The target was PqqD from Chthoniobacterales, a peptide chaperone in pyrroloquinoline quinone biosynthesis.

Target sequence, possibly one domain of the protein: MPNTEINPQSRPALAPKVRLQTDQVTGKTVLLYPEGLLQLNSTAQAVVSRCDGKISVDDILCSLGEEYEVGVETLRSDVSEIFSELHQRRLLVFNL

Starting design, an 88-residue minibinder: MRRSRRALEEYPYRGLIAEYIAYVRAGEDEEMIREALELLELALRRAARYYRDFMGSDVSELEEFLARGDYSEEALRRAARAIEELQR

Modelled complex:
């Protein structure tokens, strides 16, 4: 398992050349990068749509917990996996 | 191609092209081939828009491919090279 510890105070943003796009025909949201695209489920879309470089990982978790009325600890596992995968693919940057 | 409940499903353009070609060569049933083509076509249209609108690239070759509707292996490999040129 790779070391994917992400500082909870860091502020994630889309990496350069990465664009979030919602397909008007299918309603699906994708991340576009030069070599391809990444389809997002509803949880990933909610996470990535909050990645504006202005709020922290912790802020994003709190915001999601409030909006979806789910236990933060359950959400934390899914959200942490999403951040880890996007970080490994260099689709998000995590700035302090 | 199977639907996944994972949060992130990756579709590299080169992989989508190769997968479609493989399905046609294997003689997969018509529905599977049609579904693979629909996904590929949507992905390539998104690629054209991404490169045109966000990257400011000349996508005329890719757009001509999409308009022609020729998904032969030769045409698809030409489209793949056009996308690779855009990636520079």

Nothing was measured in the lab, and all structures and outcomes here were computed predictions.

The binder laid a short strand alongside a target strand, with backbone hydrogen bonds from binder Ala7, Glu9, Tyr11 and Tyr13 to target Asn41, Gln39, Leu37 and Glu35, respectively. Its second helix crossed the target's sheet, reaching target Asp23 at one end of the patch and Lys17 and Pro34 at the other. A script chose the mutations, all in the binder, and each round was built on and compared with the reference, the best design up to that point.

## Round 1: Arg3Lys + Tyr11Leu

Loop residue Arg3 had no steady contact, while strand residue Tyr11 lay against target Leu37 and Gln39. With these mutations, predicted binding came out weaker than for the reference. Lys3 grazed target Asn41 and Asp78, and Leu11 kept the tyrosine's contacts, so the contacts did not explain the drop.

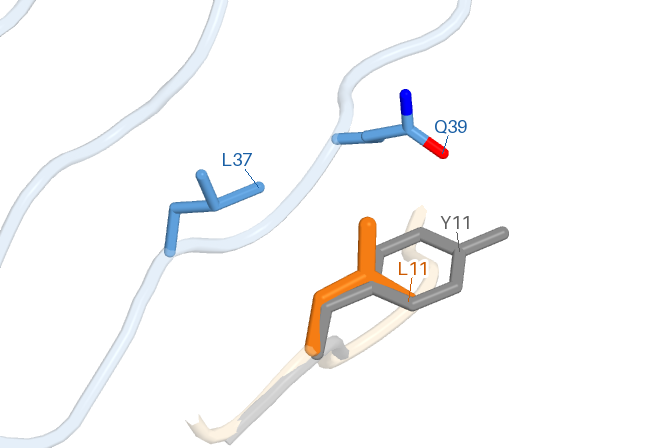
Tyr11Leu beside target Leu37 and Gln39, with the old side chain gray, the new one orange and target residues blue. Throughout, dashed lines are the polar contacts of just the one model drawn; the text follows the consensus of the predictions, so the two can differ.

## Round 2: Arg49Lys + Met55Gly

In the second helix, Arg49 brushed target Gln21 and Met55 rested against target Lys17. Relative to the reference, the pair was predicted to strongly disfavor complex formation. Lys49 behaved like the arginine, but Gly55 lost the contact. Glycine also tends to destabilize helices, making it the likelier cause.

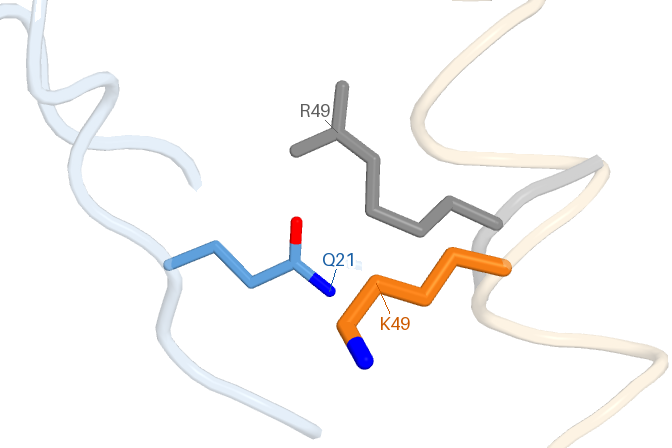
Arg49Lys near target Gln21.

## Round 3: Leu8Ile + Glu10Val

On the strand, Leu8 sat against target Leu38, Glu85 and Leu86. Glu10 touched target Leu38, hydrogen-bonded to Tyr33 and formed a salt bridge with Arg89. When both mutations were introduced, predicted binding improved, and this design became the reference.

Ile8 kept the leucine's partners and added target Ile82. Val10 gave up the polar bonds but stayed against target Leu38 and Arg89. Both new residues are beta-branched and nonpolar, which probably suited a strand lying over a hydrophobic patch, though their contributions were not separated.

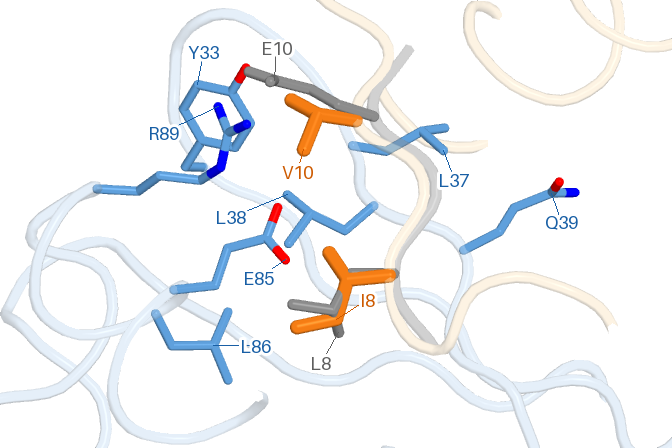
Leu8Ile + Glu10Val among target Tyr33, Leu38, Glu85, Leu86 and Arg89.

## Round 4: Val10Trp + Tyr50Trp

Val10 lay against target Leu38 and Arg89. Tyr50, in the second helix, touched target Lys17, Arg19, Leu32, Tyr33 and Pro34 and hydrogen-bonded to the Lys17 backbone. The computed verdict on binding was strongly unfavorable. The binder could not be placed reliably, leaving no contacts to interpret. Tryptophan may have been too bulky at either site.

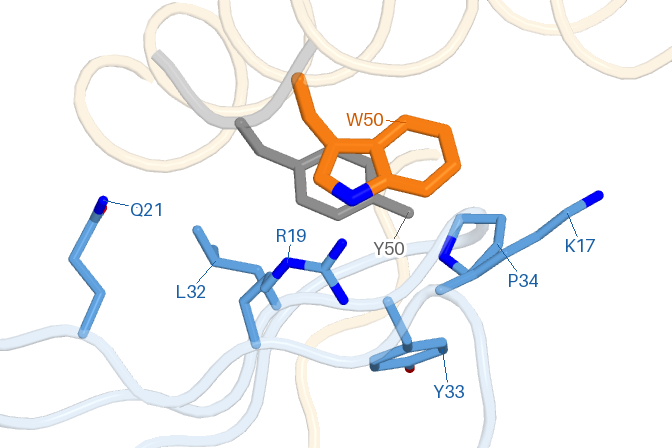
Tyr50Trp with target Lys17, Arg19, Leu32, Tyr33 and Pro34.

## Round 5: Pro12Ser + Tyr13Phe + Arg46Ala

Pro12, ending the strand, skimmed target Tyr33, Glu35 and Gly36. Tyr13, in the first helix, lay over target Glu35 and Gly36 and hydrogen-bonded to both backbones. Arg46, in the second, touched target Val30 and Leu32 and formed a salt bridge with Asp23. With these mutations, predicted binding came out stronger, and all were carried into the new reference.

Ser12 remained peripheral. Phe13 lost the bond to target Gly36 but reached Leu32. Ala46 gave up the salt bridge, stayed against target Leu32 and made a backbone hydrogen bond to Gln21. Binder Val10 and Tyr11 also engaged target Tyr33. A closer nonpolar fit around target Leu32 may have helped, but no single mutation could be credited.

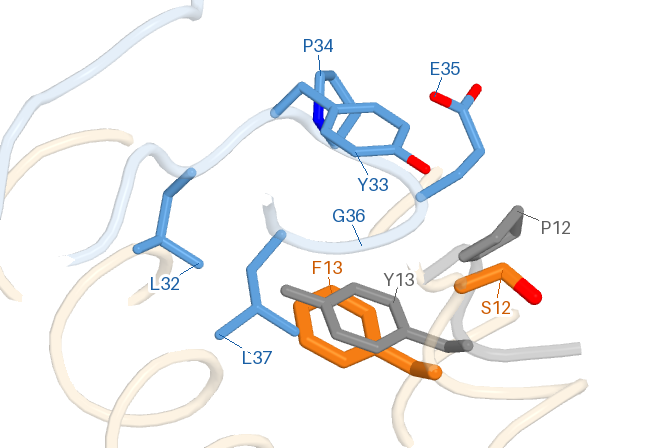
Tyr13Phe + Pro12Ser beside the target segment from Leu32 to Leu37.

## Round 6: Glu9Asp + Phe13Leu

Glu9 paired through its backbone with target Gln39. Phe13 covered target Leu32, Glu35 and Gly36 and shared a backbone bond with Glu35. Relative to the reference, the mutations were predicted to disfavor complex formation. Asp9 preserved the pairing, whereas Leu13 lost the ring's contacts and only grazed target Leu37. Leucine probably could not replace a flat ring against this turn.

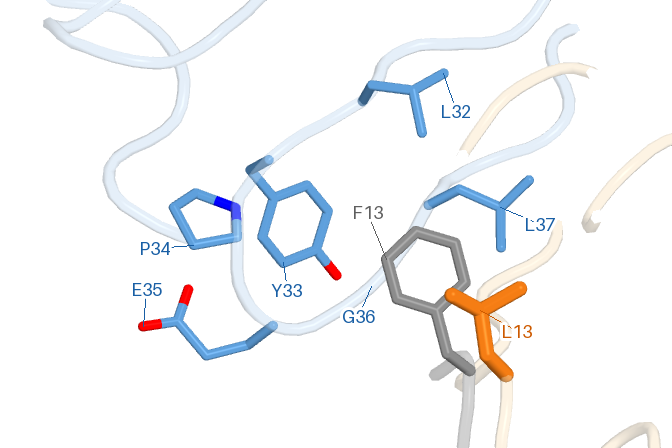
Phe13Leu near target Leu32, Glu35, Gly36 and Leu37.

## Round 7: Ala46Met + Phe54Tyr

In the second helix, Ala46 met target Gln21 and Leu32, and Phe54 lay across target Lys17, Val18 and Arg19. When both mutations were introduced, predicted binding held steady, and the reference was kept. Met46 extended to target Thr22, Asp23 and Val30, while Tyr54 retained only Arg19. The changes may have offset each other, or neither mattered much.

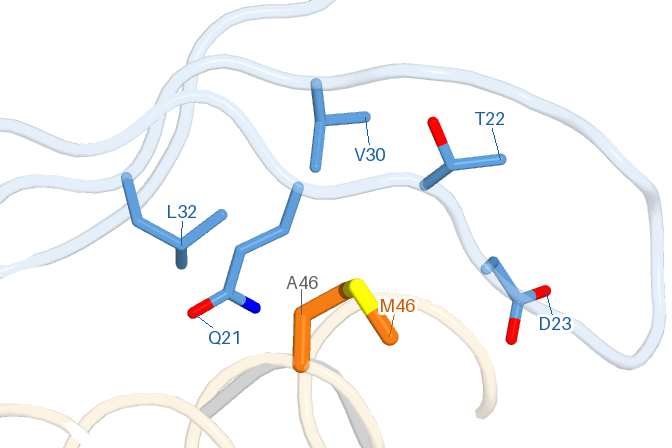
Ala46Met with target Gln21, Thr22, Asp23, Val30 and Leu32.

## Round 8: Ser12Tyr + Tyr51Leu

Ser12 lightly touched target Tyr33, Glu35 and Gly36. Tyr51, in the second helix, leaned on target Pro34 and hydrogen-bonded to its backbone. The computed verdict was unfavorable. Tyr12 settled against target Tyr33, but Leu51 made no lasting contact. Having neither ring nor hydroxyl, it probably gave up more than position 12 gained.

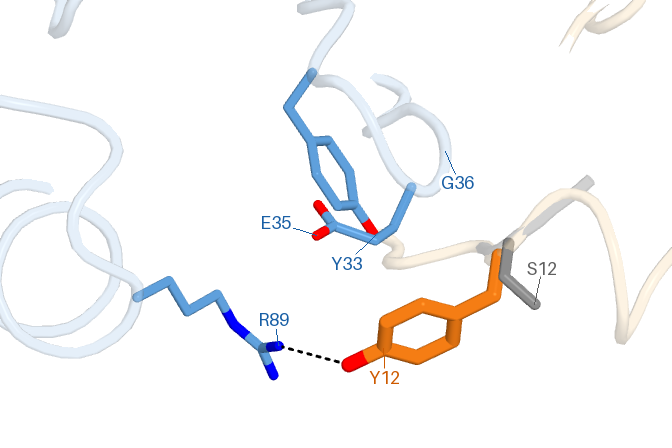
Ser12Tyr near target Tyr33, Glu35, Gly36 and Arg89.

## Round 9: Glu9Tyr + Tyr51Ala

Glu9 bonded to the backbone of target Gln39, and Tyr51 held target Pro34. With these mutations, predicted binding came out weaker than for the reference. Tyr9 kept the strand pairing, while Ala51 lost touch with the target. As in round 8, the drop accompanied removal of Tyr51, suggesting that its hold on the proline mattered.

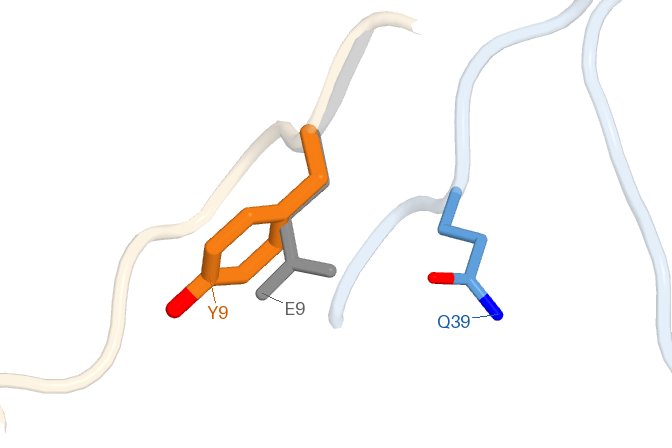
Glu9Tyr beside target Gln39.

## Round 10: Ala43Gln + Asp53His

In the second helix, Ala43 sat against target Leu37 and Asp53 brushed target Arg19. Relative to the reference, the pair was predicted to strongly disfavor complex formation. Gln43 still touched target Leu37, His53 had no steady partner, and binder Tyr11 and Phe13 lost their bonds to target Tyr33 and Glu35. The larger, polar glutamine may have crowded the interface, though losing a negative charge near target Arg19 could also have contributed.

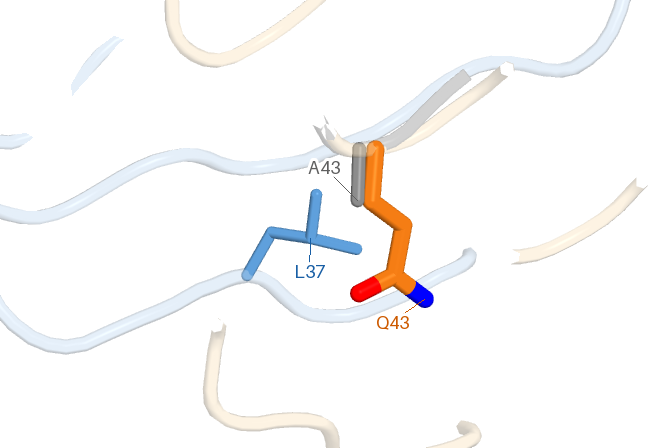
Ala43Gln next to target Leu37.

## Round 11: Tyr11Phe + Ala36Leu

Tyr11 bonded through its backbone to target Tyr33 and Leu37 and rested on Gln39. Ala36, in the second helix, had no stable contact. When both mutations were introduced, predicted binding held steady, leaving the reference in place. Phe11 reproduced the tyrosine's interactions and Leu36 stayed clear of the target, so the hydroxyl at position 11 appeared dispensable.

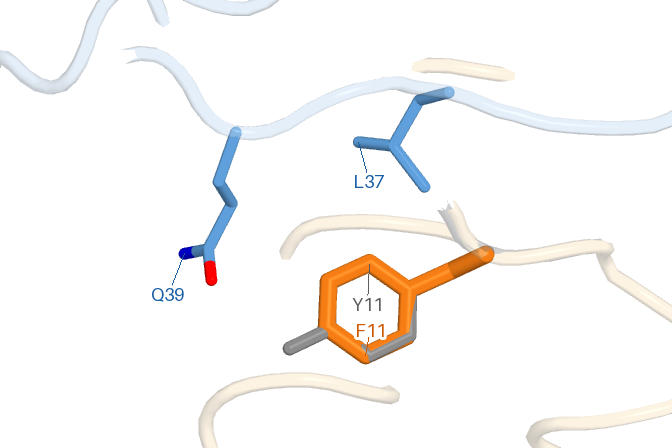
Tyr11Phe beside target Leu37 and Gln39.

## Round 12: Ile8Val + Phe13Met + Arg45Met

Ile8 nestled among target Leu38, Ile82, Glu85 and Leu86, and Phe13 covered target Leu32, Glu35 and Gly36. Arg45, in the second helix, touched target Val25 and formed a salt bridge with Asp23. The computed verdict was strongly unfavorable.

Val8 picked up target Leu40 but lost Ile82 and Leu86, Met13 shifted to target Leu37, and Met45 disengaged. Valine was plausibly too short for its pocket and methionine a poor substitute for the ring, but the three effects could not be separated.

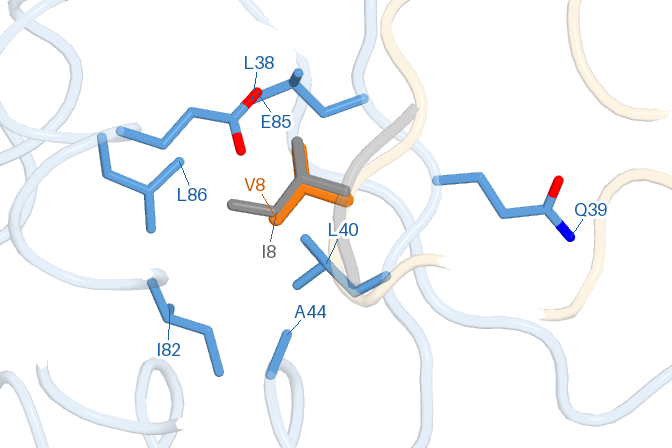
Ile8Val among target Leu38, Leu40, Ile82, Glu85 and Leu86.

## Round 13: Met1Leu + Arg45His

Terminal Met1 had no steady contact, and Arg45 engaged target Asp23 and Val25. With these mutations, predicted binding came out about equal to the reference, which was retained. Neither new residue held the target. The salt bridge therefore seemed expendable, pointing to positions 8 and 13 as the likelier causes in round 12.

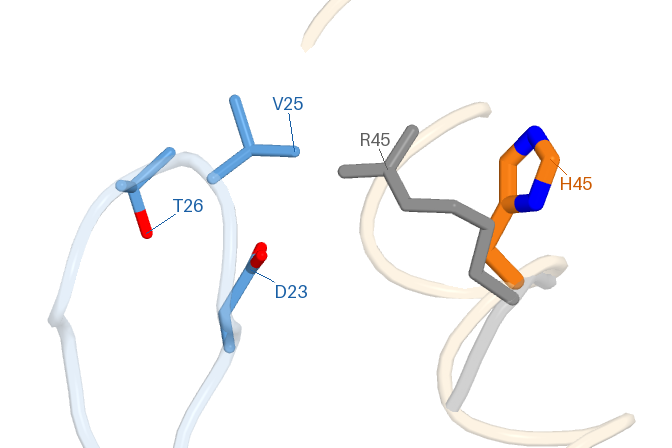
Arg45His near target Asp23, Val25 and Thr26.

## Round 14: Arg2Glu + Phe13His + Phe54Val

Loop residue Arg2 had no regular partner. Phe13 lay on target Leu32, Glu35 and Gly36, and Phe54 on target Lys17, Val18 and Arg19. Relative to the reference, the set was predicted to disfavor complex formation. Glu2 grazed target Ser42 and Thr43, His13 kept only Gly36, and Val54 lost Val18. Histidine's smaller, more polar ring probably fitted the turn less well, though the valine may have shared the cost.

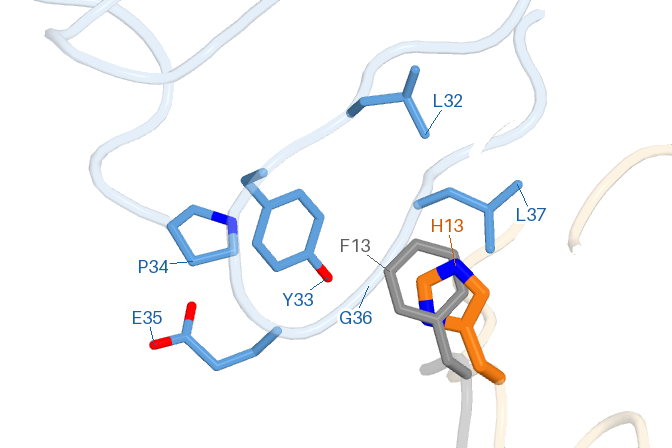
Phe13His near target Leu32, Glu35 and Gly36.

## Round 15: Tyr11Ile + Arg49Asn + Tyr50Ala

Tyr11 engaged target Tyr33, Leu37 and Gln39. Arg49 touched target Gln21 and bonded to the Thr22 backbone, close to the like-charged Arg19. Tyr50 spanned target Lys17, Arg19, Gln21 and Leu32 through Pro34. When these mutations were introduced, predicted binding declined sharply.

Ile11 lost the bond to target Tyr33, Asn49 only brushed the surface, and Ala50 kept just target Leu32. Emptying the tyrosine's site was probably the main cost, and a new salt bridge between binder Asp53 and target Arg19 did not make up for it.

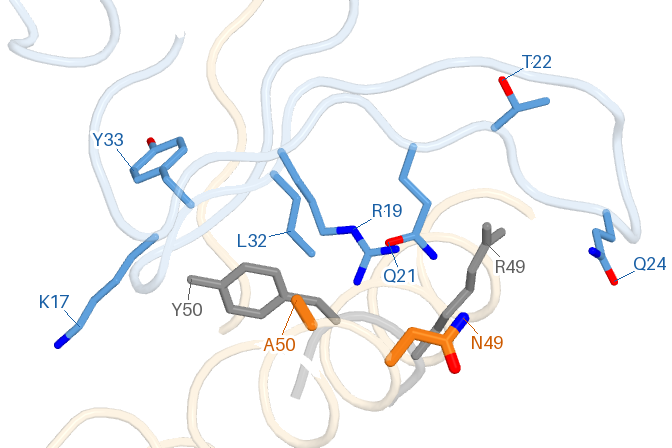
Tyr50Ala + Arg49Asn with target Lys17, Arg19, Gln21, Thr22, Leu32 and Tyr33.

## Round 16: Arg6Asn + Leu42Thr

Loop residue Arg6 skimmed target Asn41, and Leu42, in the second helix, lay against target Asp23 and Lys28. The computed verdict was strongly unfavorable. Asn6 behaved like the arginine, while Thr42 lost target Lys28. Threonine offers less nonpolar surface and suits helices less well, although the modest contact changes did not explain so large a drop.

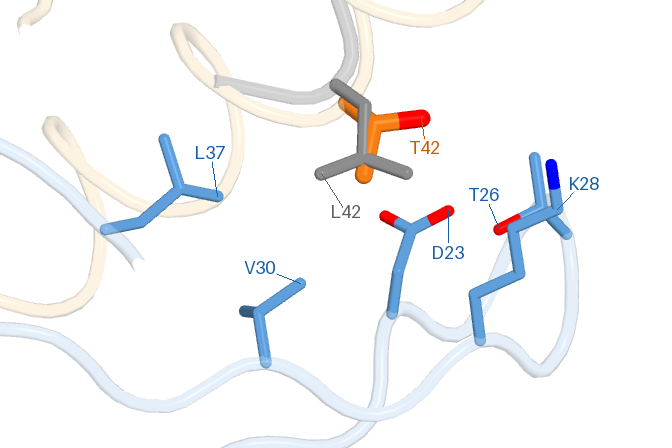
Leu42Thr near target Asp23, Thr26, Lys28, Val30 and Leu37.

## Round 17: Tyr11Leu + Tyr50Arg + Tyr51Glu

Tyr11 met target Tyr33, Leu37 and Gln39, Tyr50 sat between target Lys17, Arg19 and Leu32 through Pro34, and Tyr51 held Pro34. With these mutations, predicted binding came out far weaker than for the reference. Leu11 kept only target Leu37, Arg50 only Leu32, and Glu51 nothing. Charged side chains probably could not reproduce the ring packing, and Arg50 may have been repelled by target Lys17 and Arg19.

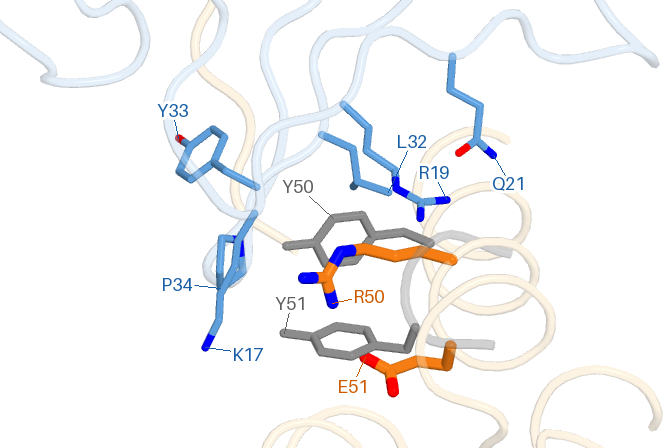
Tyr50Arg + Tyr51Glu with target Lys17, Arg19, Leu32, Tyr33 and Pro34.

## Round 18: Met1Gln + Arg3His + Ala7Gln

In the opening loop, Met1 and Arg3 had no steady partners, while Ala7 paired with the target Asn41 backbone and touched Ile82. Relative to the reference, the set was predicted to leave complex formation essentially unaffected, and it was not kept. Gln1 and His3 stayed free. Gln7 added hydrogen bonds to target Asp78 and Glu81, perhaps worth little at an edge where water competes.

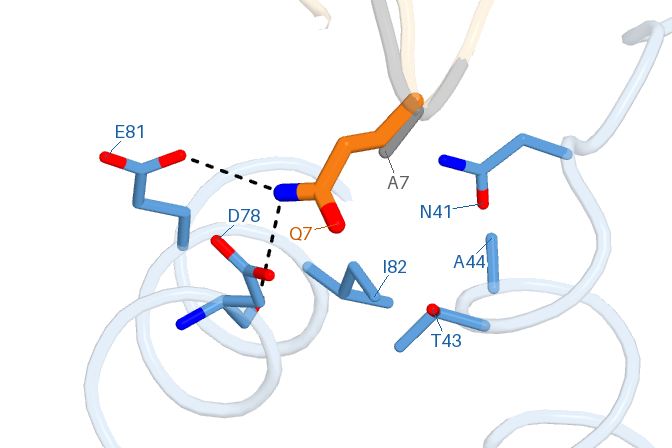
Ala7Gln with target Asn41, Asp78, Glu81 and Ile82.

## The best design and what the target favored

The best design came from round 5 and carried Leu8Ile + Glu10Val + Pro12Ser + Tyr13Phe + Arg46Ala. Its interface was confidently modelled, and its predicted binding was far better than that of the start.

Final sequence: MRRSRRAIEVYSFRGLIAEYIAYVRAGEDEEMIREALELLELALRAAARYYRDFMGSDVSELEEFLARGDYSEEALRRAARAIEELQR

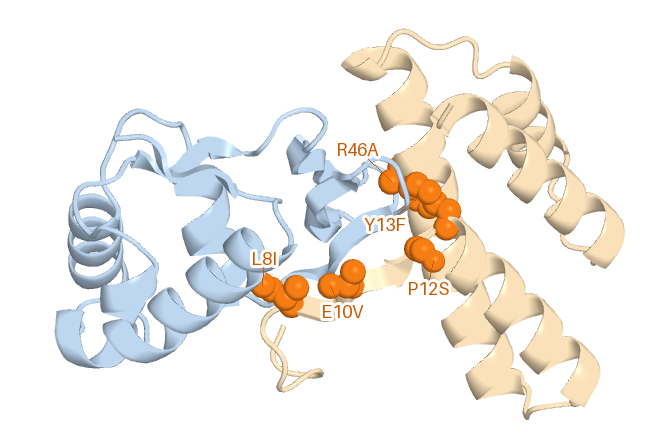
The final complex, with the target pale blue, the binder pale orange and side chains that differ from the start as orange spheres.

The predictions favored a binder strand paired along target Glu35 to Asn41, with isoleucine at position 8 reaching target Leu38, Ile82 and Leu86, and valine at 10 beside target Tyr33 and Leu38. They favored tyrosine or phenylalanine at 11, and phenylalanine at 13 over target Leu32 and the Glu35 to Gly36 turn. On the second helix, they favored Tyr50 and Tyr51 bonding to the backbones of target Lys17 and Pro34, with nonpolar support from Leu42, Ala43 and Met55. Position 46 accepted alanine or methionine.

Most mutations were tested in groups, so the cautions are inferences. The predictions argued against shortening position 8, putting leucine, methionine or histidine at 13, replacing Tyr50 or Tyr51, adding tryptophan bulk at 10 or 50, placing polar residues at 42 or 43, and using glycine at 55. Salt bridges to target Asp23 and Arg89 appeared dispensable, and extra hydrogen bonds at the rim brought no predicted gain.